# A helical minibinder against a bacterial cupin

The starting design is a 91-residue minibinder that lays two helices and their connecting loop against a bacterial cupin type-2 domain-containing protein.

Target: MFIFHKETTLEDLGNGVTRRILAHDGKMMAVEVNFEQGAIGPMHNHPHEQLTYVLSGEFEFTIGEEKHVVRAGDTLYKRPNIMHGCVCLKPGTLLDTFTPVREDFLKA

Starting design: GEEEEEEEEEEEEEEFMNMLFILEAMMRFLDRMNAKGKERVLRNAEKYIRKLEEIEVDDEEFQRRFKKAKKRFRKARKEFLAEQAKKKKKR

The predicted pose of the binder on its target:
Amino acid sequence: MFIFHKETTLEDLGNGVTRRILAHDGKMMAVEVNFEQGAIGPMHNHPHEQLTYVLSGEFEFTIGEEKHVVRAGDTLYKRPNIMHGCVCLKPGTLLDTFTPVREDFLKA
Amino acid sequence: GEEEEEEEEEEEEEEFMNMLFILEAMMRFLDRMNAKGKERVLRNAEKYIRKLEEIEVDDEEFQRRFKKAKKRFRKARKEFLAEQAKKKKKR
Repeated sequence: MFIFHKETTLEDLGNGVTRRILAHDGKMMAVEVNFEQGAIGPMHNHPHEQLTYVLSGEFEFTIGEEKHVVRAGDTLYKRPNIMHGCVCLKPGTLLDTFTPVREDFLKA
Repeated sequence: GEEEEEEEEEEEEEEFMNMLFILEAMMRFLDRMNAKGKERVLRNAEKYIRKLEEIEVDDEEFQRRFKKAKKRFRKARKEFLAEQAKKKKKR
């Protein structure tokens, strides 16, 4: 399966955050999330195991009780149900991968 | 019963602590942002502060940190508005 970026749909989530659902099949999902400076990823959790790769920009992430500033090339692992959130310090893009698929993202 | 009410209360306190973490981050990094970023952060911080003020958290450390964050917010908002007023006068 090939997913070509220009054929994906950009969703405006508001307050400086946009999202593209990329590849999803079987047990895996890839999602692009774009942040403007000062945009917030609210603290939340979900049962899905998640990896985040920072494609560009700079963010302070909170994962559980740990806080770190991360930038392009850094990888974050979020175990199931761990609380996590972020603040965008420099505009950038995250590649989020999930297992299982975030079916809540696929509903109209 | 009483056990369910205690669990709900603990979950609400965790939610407010999580909101406080993000509010503190917003205030910690505000000075690194340009005018558009500052405006966004101040708008988000105000929403977080209003939500946190609706609920009384009976925890001294929470209240101390929240009071500190609010003080930083009020100072930063005042400075931002003054900066915006100066820009309008230049035109």

Target residues are labelled as such; all others are the binder's. On helix 1, Ile22, Met26 and Phe29 cover a largely nonpolar patch including target Ile40, Met43 and Leu89, while Arg28 and Arg32 pair with target Glu60 and Glu58. The loop and helix 2 follow the target from Glu36 to Ile40.

All structures and outcomes here are computed, and none has been checked by experiment. Each step edits the reference, the best design so far, and its edits carry forward only if it ranks higher.

## The charged rim and nonpolar centre

Step 1, Arg28→Gln with Arg43→His, ranks far lower. The model cannot place this variant reliably. Arg43 only grazes target Asn15, so the likelier cost is Arg28's salt bridge to target Glu60, which neutral glutamine cannot form.

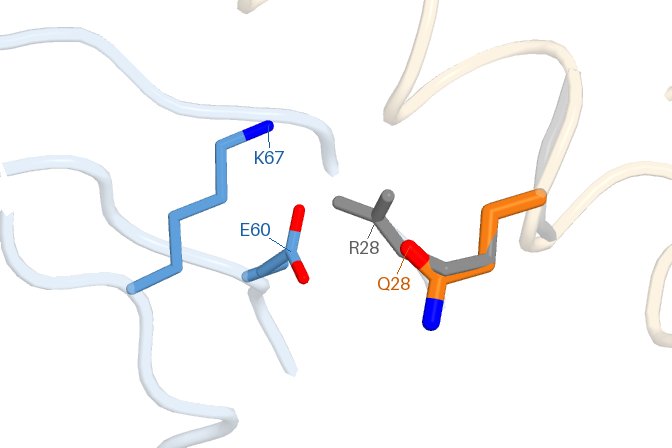
Arg28→Gln near target Glu60 and Lys67, with the old side chain gray, the new one orange and target residues blue. Only one of the repeated predictions is pictured each time, with dashes for its possible hydrogen bonds; the text follows the consensus of the predictions, so the two can differ.

Step 2 combines Ile22→Val, Met26→Phe and Tyr48→Phe, and ranks far lower, with no dependable pose. Ile22 sits among target Ile40, Met43, Gly85 and Cys86, and Met26 also rests on target Ile40. Shrinking one while stiffening the other may spoil the fit, though Tyr48's lost hydroxyl could matter too.

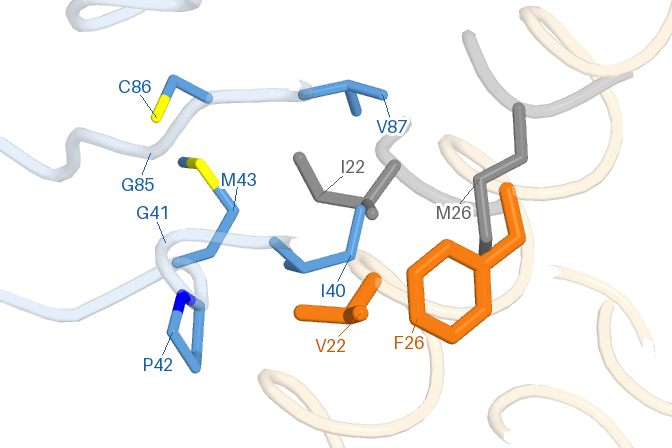
Ile22→Val and Met26→Phe by target Ile40, Met43 and Val87.

With Arg32→Asn and Lys36→His, step 3 ranks far lower. Salt bridges to target Glu58 and Glu36, respectively, give way to faint contacts. These acidic sites seem to suit long, positive partners.

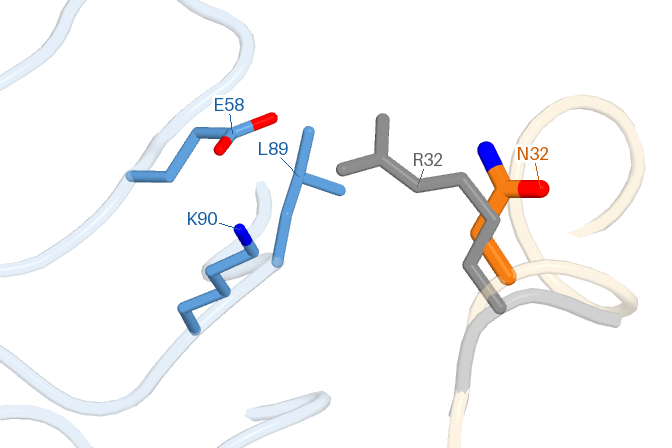
Arg32→Asn near target Glu58, Leu89 and Lys90.

Asn18→Val, Arg43→Leu and Asn44→Leu make up step 4, which ranks far lower and leaves the pose uncertain. Asn18 lies against target Met43 and Met83, and Asn44 hydrogen-bonds to the backbone of target Gly38. Leucine's side chain cannot supply that bond, one plausible cost.

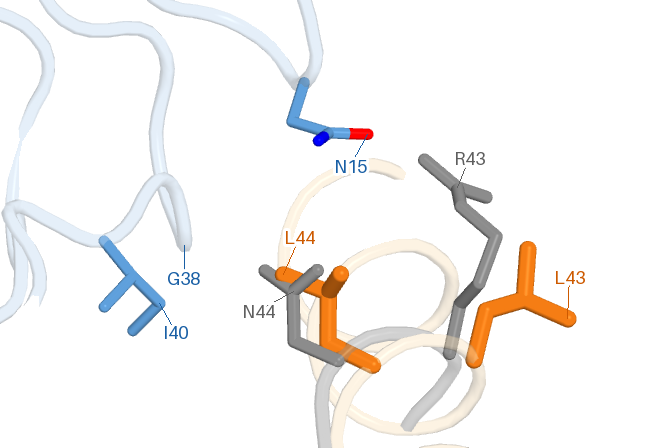
Asn44→Leu and Arg43→Leu near target Asn15, Gly38 and Ile40.

Step 5, Asn18→Thr plus Arg28→Asp, also ranks far lower. No reliable placement emerges, but aspartate would put a negative charge where arginine paired with target Glu60, inviting repulsion.

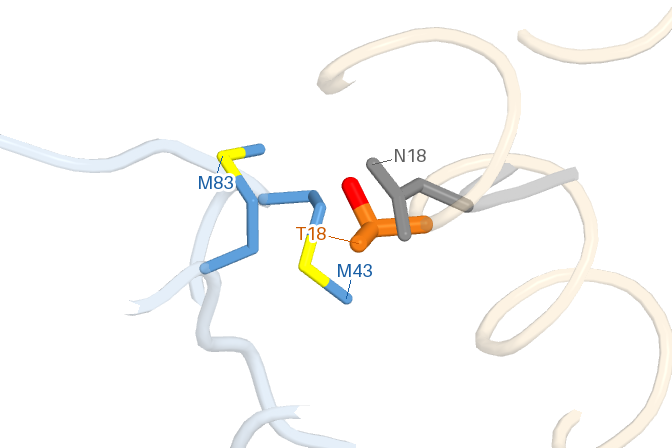
Asn18→Thr beside target Met43 and Met83.

## Contacts along both helices

In step 6, Phe21→Val, Arg32→Ser and Arg40→Ile rank lower. Val21 hardly reaches target Lys67, which the ring lay against, and Ser32 loses the bridge to target Glu58. Ile40 still covers target Glu36, Gly38 and Ala39 but gives up a salt bridge to the first and a hydrogen bond to the backbone of target Gln37. Nonpolar contact apparently does not compensate.

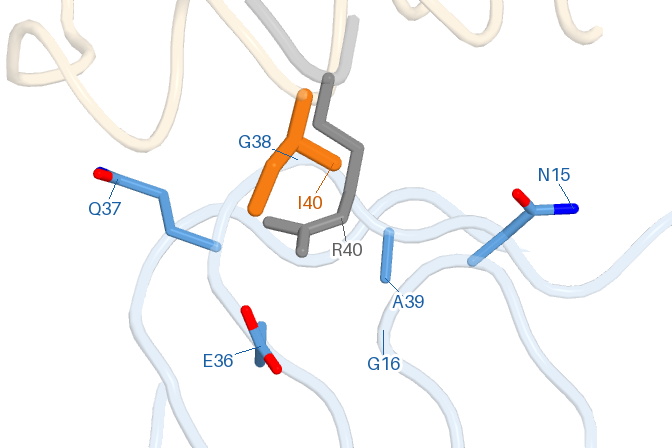
Arg40→Ile beside target Glu36 through Ala39.

Step 7 brings Ala25→His and Tyr48→Trp and ranks far lower, without a trustworthy pose. Ala25 lightly meets target Glu60 and Val87, and Tyr48 skims target Ile40 and Pro42. Either larger side chain may crowd its site.

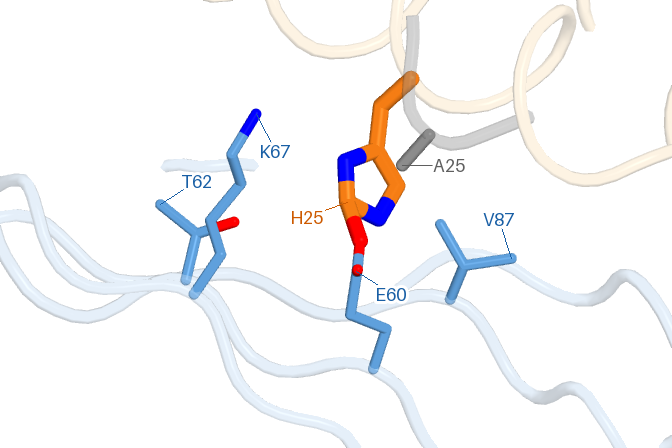
Ala25→His near target Glu60, Thr62, Lys67 and Val87.

Ile22→Pro, Arg28→Met and Tyr48→Ile rank far lower in step 8, with placement unresolved. Proline probably disturbs helix 1 at a central contact, and methionine lacks the charge to pair with target Glu60.

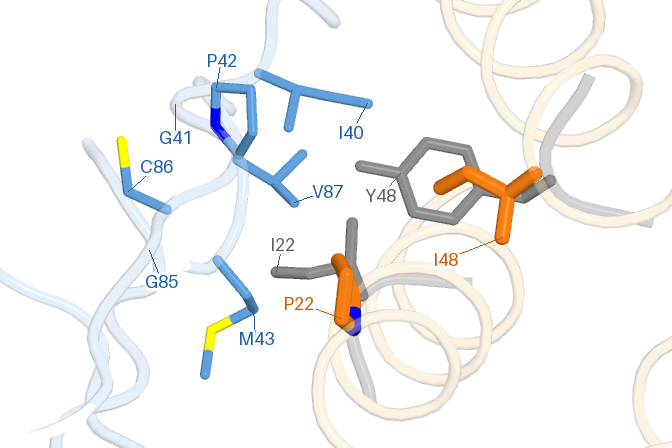
Ile22→Pro and Tyr48→Ile near target Ile40, Pro42 and Met43.

Step 9 tries Asn18→Trp, Phe29→Ile and Tyr48→Met, and ranks far lower. The pose is unreliable, so explanations are tentative. Tryptophan may be too bulky beside target Met43 and Met83, and isoleucine may not span target Glu60, Val69 and Leu89 as Phe29 does.

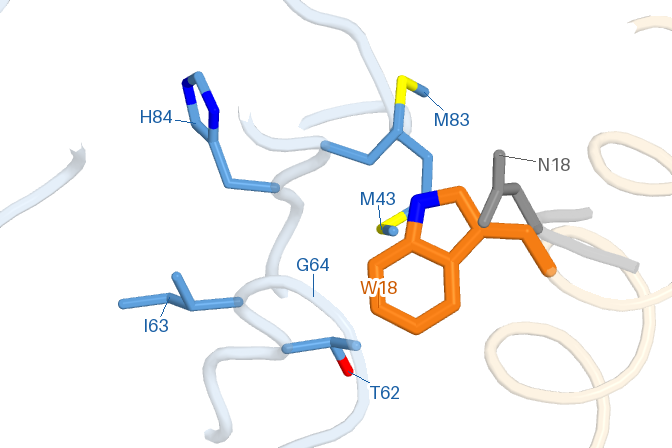
Asn18→Trp, with the variant laid onto the reference pose, near target Met43, Thr62 and Met83.

## The connecting loop and its neighbours

Step 10, with Met33→Pro, Arg40→Ile and Arg43→Trp, ranks far lower and gives no convincing complex. Met33 rests on target Gln37 and Gly38, and proline may reshape this loop. Since step 6 keeps a pose with Arg40→Ile, the other edits probably contribute.

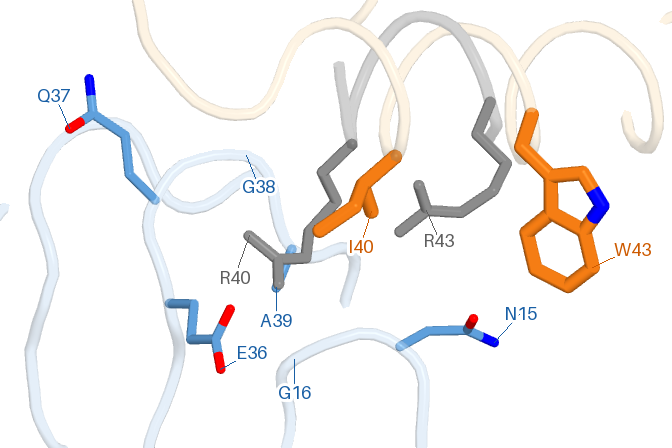
Arg40→Ile and Arg43→Trp near target Asn15, Glu36 and Gln37.

For Asn18→Lys, Met33→His and Val41→Tyr, step 11 ranks far lower. Lys18 keeps the old contacts, His33 hydrogen-bonds to target Gln37, and Tyr41 bonds to the backbone of target Cys88. However, Asn34 and Asn44 lose their backbone-mediated bonds to target Gln37 and Gly38, suggesting that the new contacts displace more useful ones.

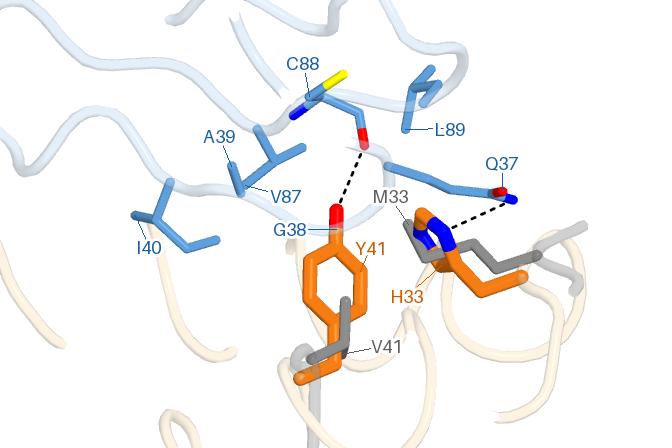
Met33→His and Val41→Tyr near target Gln37, Gly38, Cys88 and Leu89.

## Helix 1 and the target's methionines

Step 12 pairs Met17→Arg with Phe21→Met and ranks higher, becoming the reference. Met17 has no steady contact, whereas arginine forms a salt bridge with target Glu65. Met21 meets target Thr62 instead of Lys67, and Arg28 now lies against that lysine. The added charge and the flexible side chain may each help.

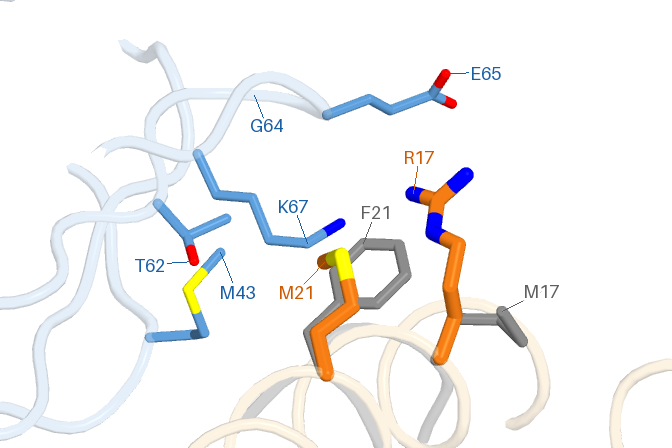
Phe21→Met and Met17→Arg near target Thr62, Glu65 and Lys67.

Asn18→Phe, Met26→Leu and Arg40→Lys leave step 13 far lower in rank, with no secure pose. Lysine keeps the charge but may not reproduce arginine's bonding to target Glu36 and Gln37. Bulk beside target Met43 or branching beside target Ile40 could equally be responsible.

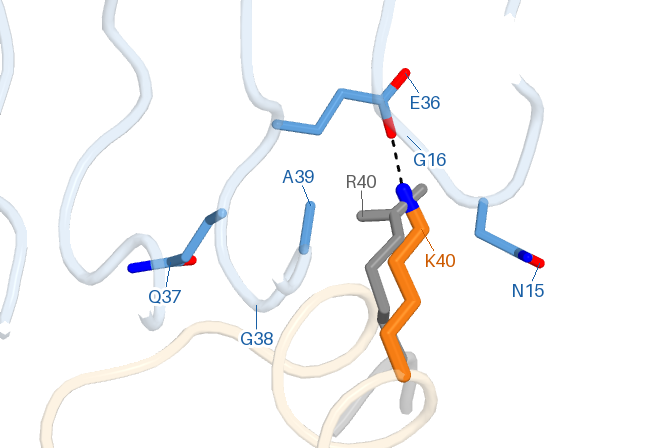
Arg40→Lys near target Glu36, Gln37 and Gly38.

Step 14 makes Asn18→Ser, Ile22→Leu and Met33→Phe, ranks higher and becomes the reference. Ser18 touches target Met83 rather than Met43. Leu22 trades target Ile40 and Gly85 for Pro42, keeping Met43 and Cys86. Phe33 adds target Leu89 to the loop's contacts, Met26 reaches target Val87, and Arg32 gains a backbone hydrogen bond with target Gln37. A closer overall fit is plausible, though no edit is isolated.

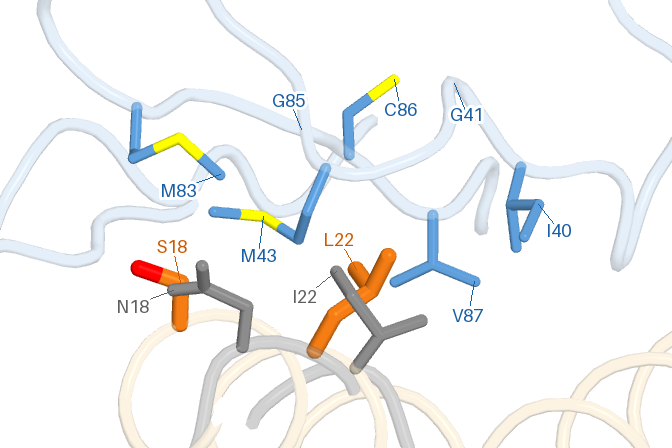
Ile22→Leu and Asn18→Ser near target Met43, Met83 and Cys86.

## Around the target's glutamates

Step 15, Arg32→Tyr with Arg40→Gln, ranks far lower. Both keep their bonds to target Gln37, but Tyr32 loses target Glu58 and Leu89. Gln40 hydrogen-bonds to target Glu36 yet no longer reaches target Asn15 and Gly16. Arginine's length and charge both seem useful.

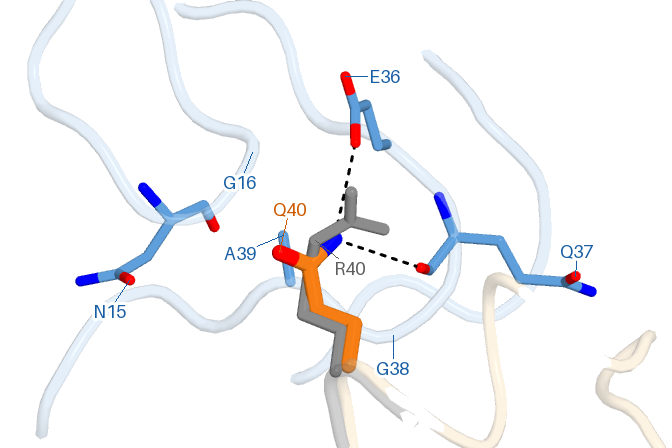
Arg40→Gln near target Asn15, Gly16, Glu36 and Gln37.

With Ala25→Thr and Phe29→Tyr, step 16 ranks about level, so the reference stays. Both new hydroxyls bond to target Glu60, and Thr25 also bonds to target Lys67. Meanwhile Arg28 loses its salt bridge and position 29 loses target Val69, so gains and losses may cancel.

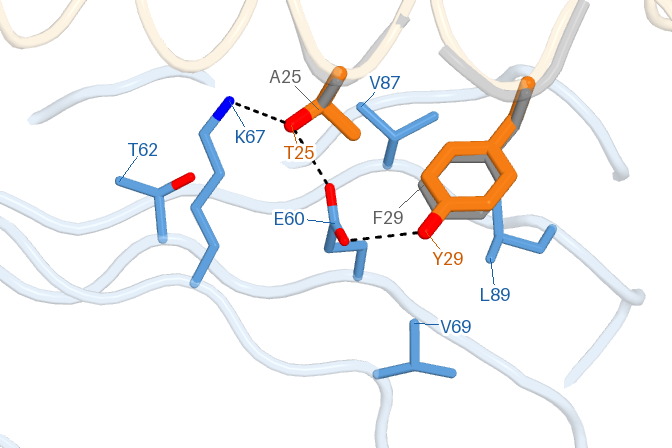
Phe29→Tyr and Ala25→Thr near target Glu60, Lys67 and Val69.

Leu22→Asn, Phe29→Tyr and Arg32→Glu rank far lower in step 17. Asn22 bonds to the backbone of target Gly41 and Met43 but puts a polar group on a nonpolar patch. Glu32 loses the bridge to target Glu58 and presumably repels it. Tyr29 makes the same contacts as in step 16, making it the less likely cause.

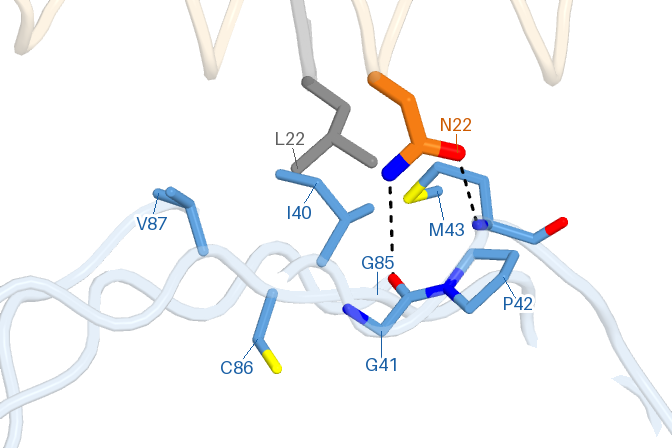
Leu22→Asn near target Ile40, Gly41, Pro42 and Met43.

## What the target favors

The best design comes from step 14 and carries Met17→Arg, Asn18→Ser, Phe21→Met, Ile22→Leu and Met33→Phe. It ranks far higher than the start, with a confidently predicted interface.

Final design: GEEEEEEEEEEEEEEFRSMLMLLEAMMRFLDRFNAKGKERVLRNAEKYIRKLEEIEVDDEEFQRRFKKAKKRFRKARKEFLAEQAKKKKKR

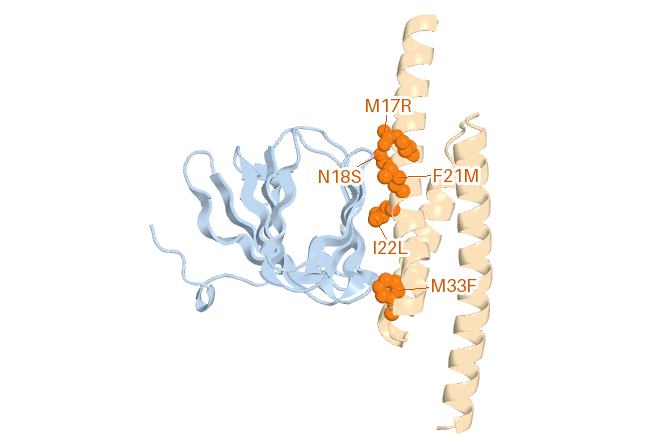
The final complex, with the target pale blue, the binder pale orange and side chains that differ from the start as orange spheres.

Because edits come in groups, single-position preferences are inferences. The predictions favor a nonpolar centre: leucine at 22, methionine at 21 and 26, and aromatic rings at 29 and 33 beside target Leu89. Small serine suits 18.

Around that centre, they favor arginine at 17 near target Glu65, at 32 for target Glu58 and at 40 along target Gln37 to Ala39. Target Glu60 appears to need a polar partner, whether Arg28 or hydroxyls at 25 and 29. Asn34, Asn44 and Tyr48 hydrogen-bond with target Gln37, Gly38 and Met43, respectively, and look worth keeping.

The predictions disfavor acidic residues facing the target's glutamates, replacing Arg32 or Arg40, proline at 22 or 33, bulk at 18, and new contacts that cost the hydrogen bonds to target Gln37 and Gly38.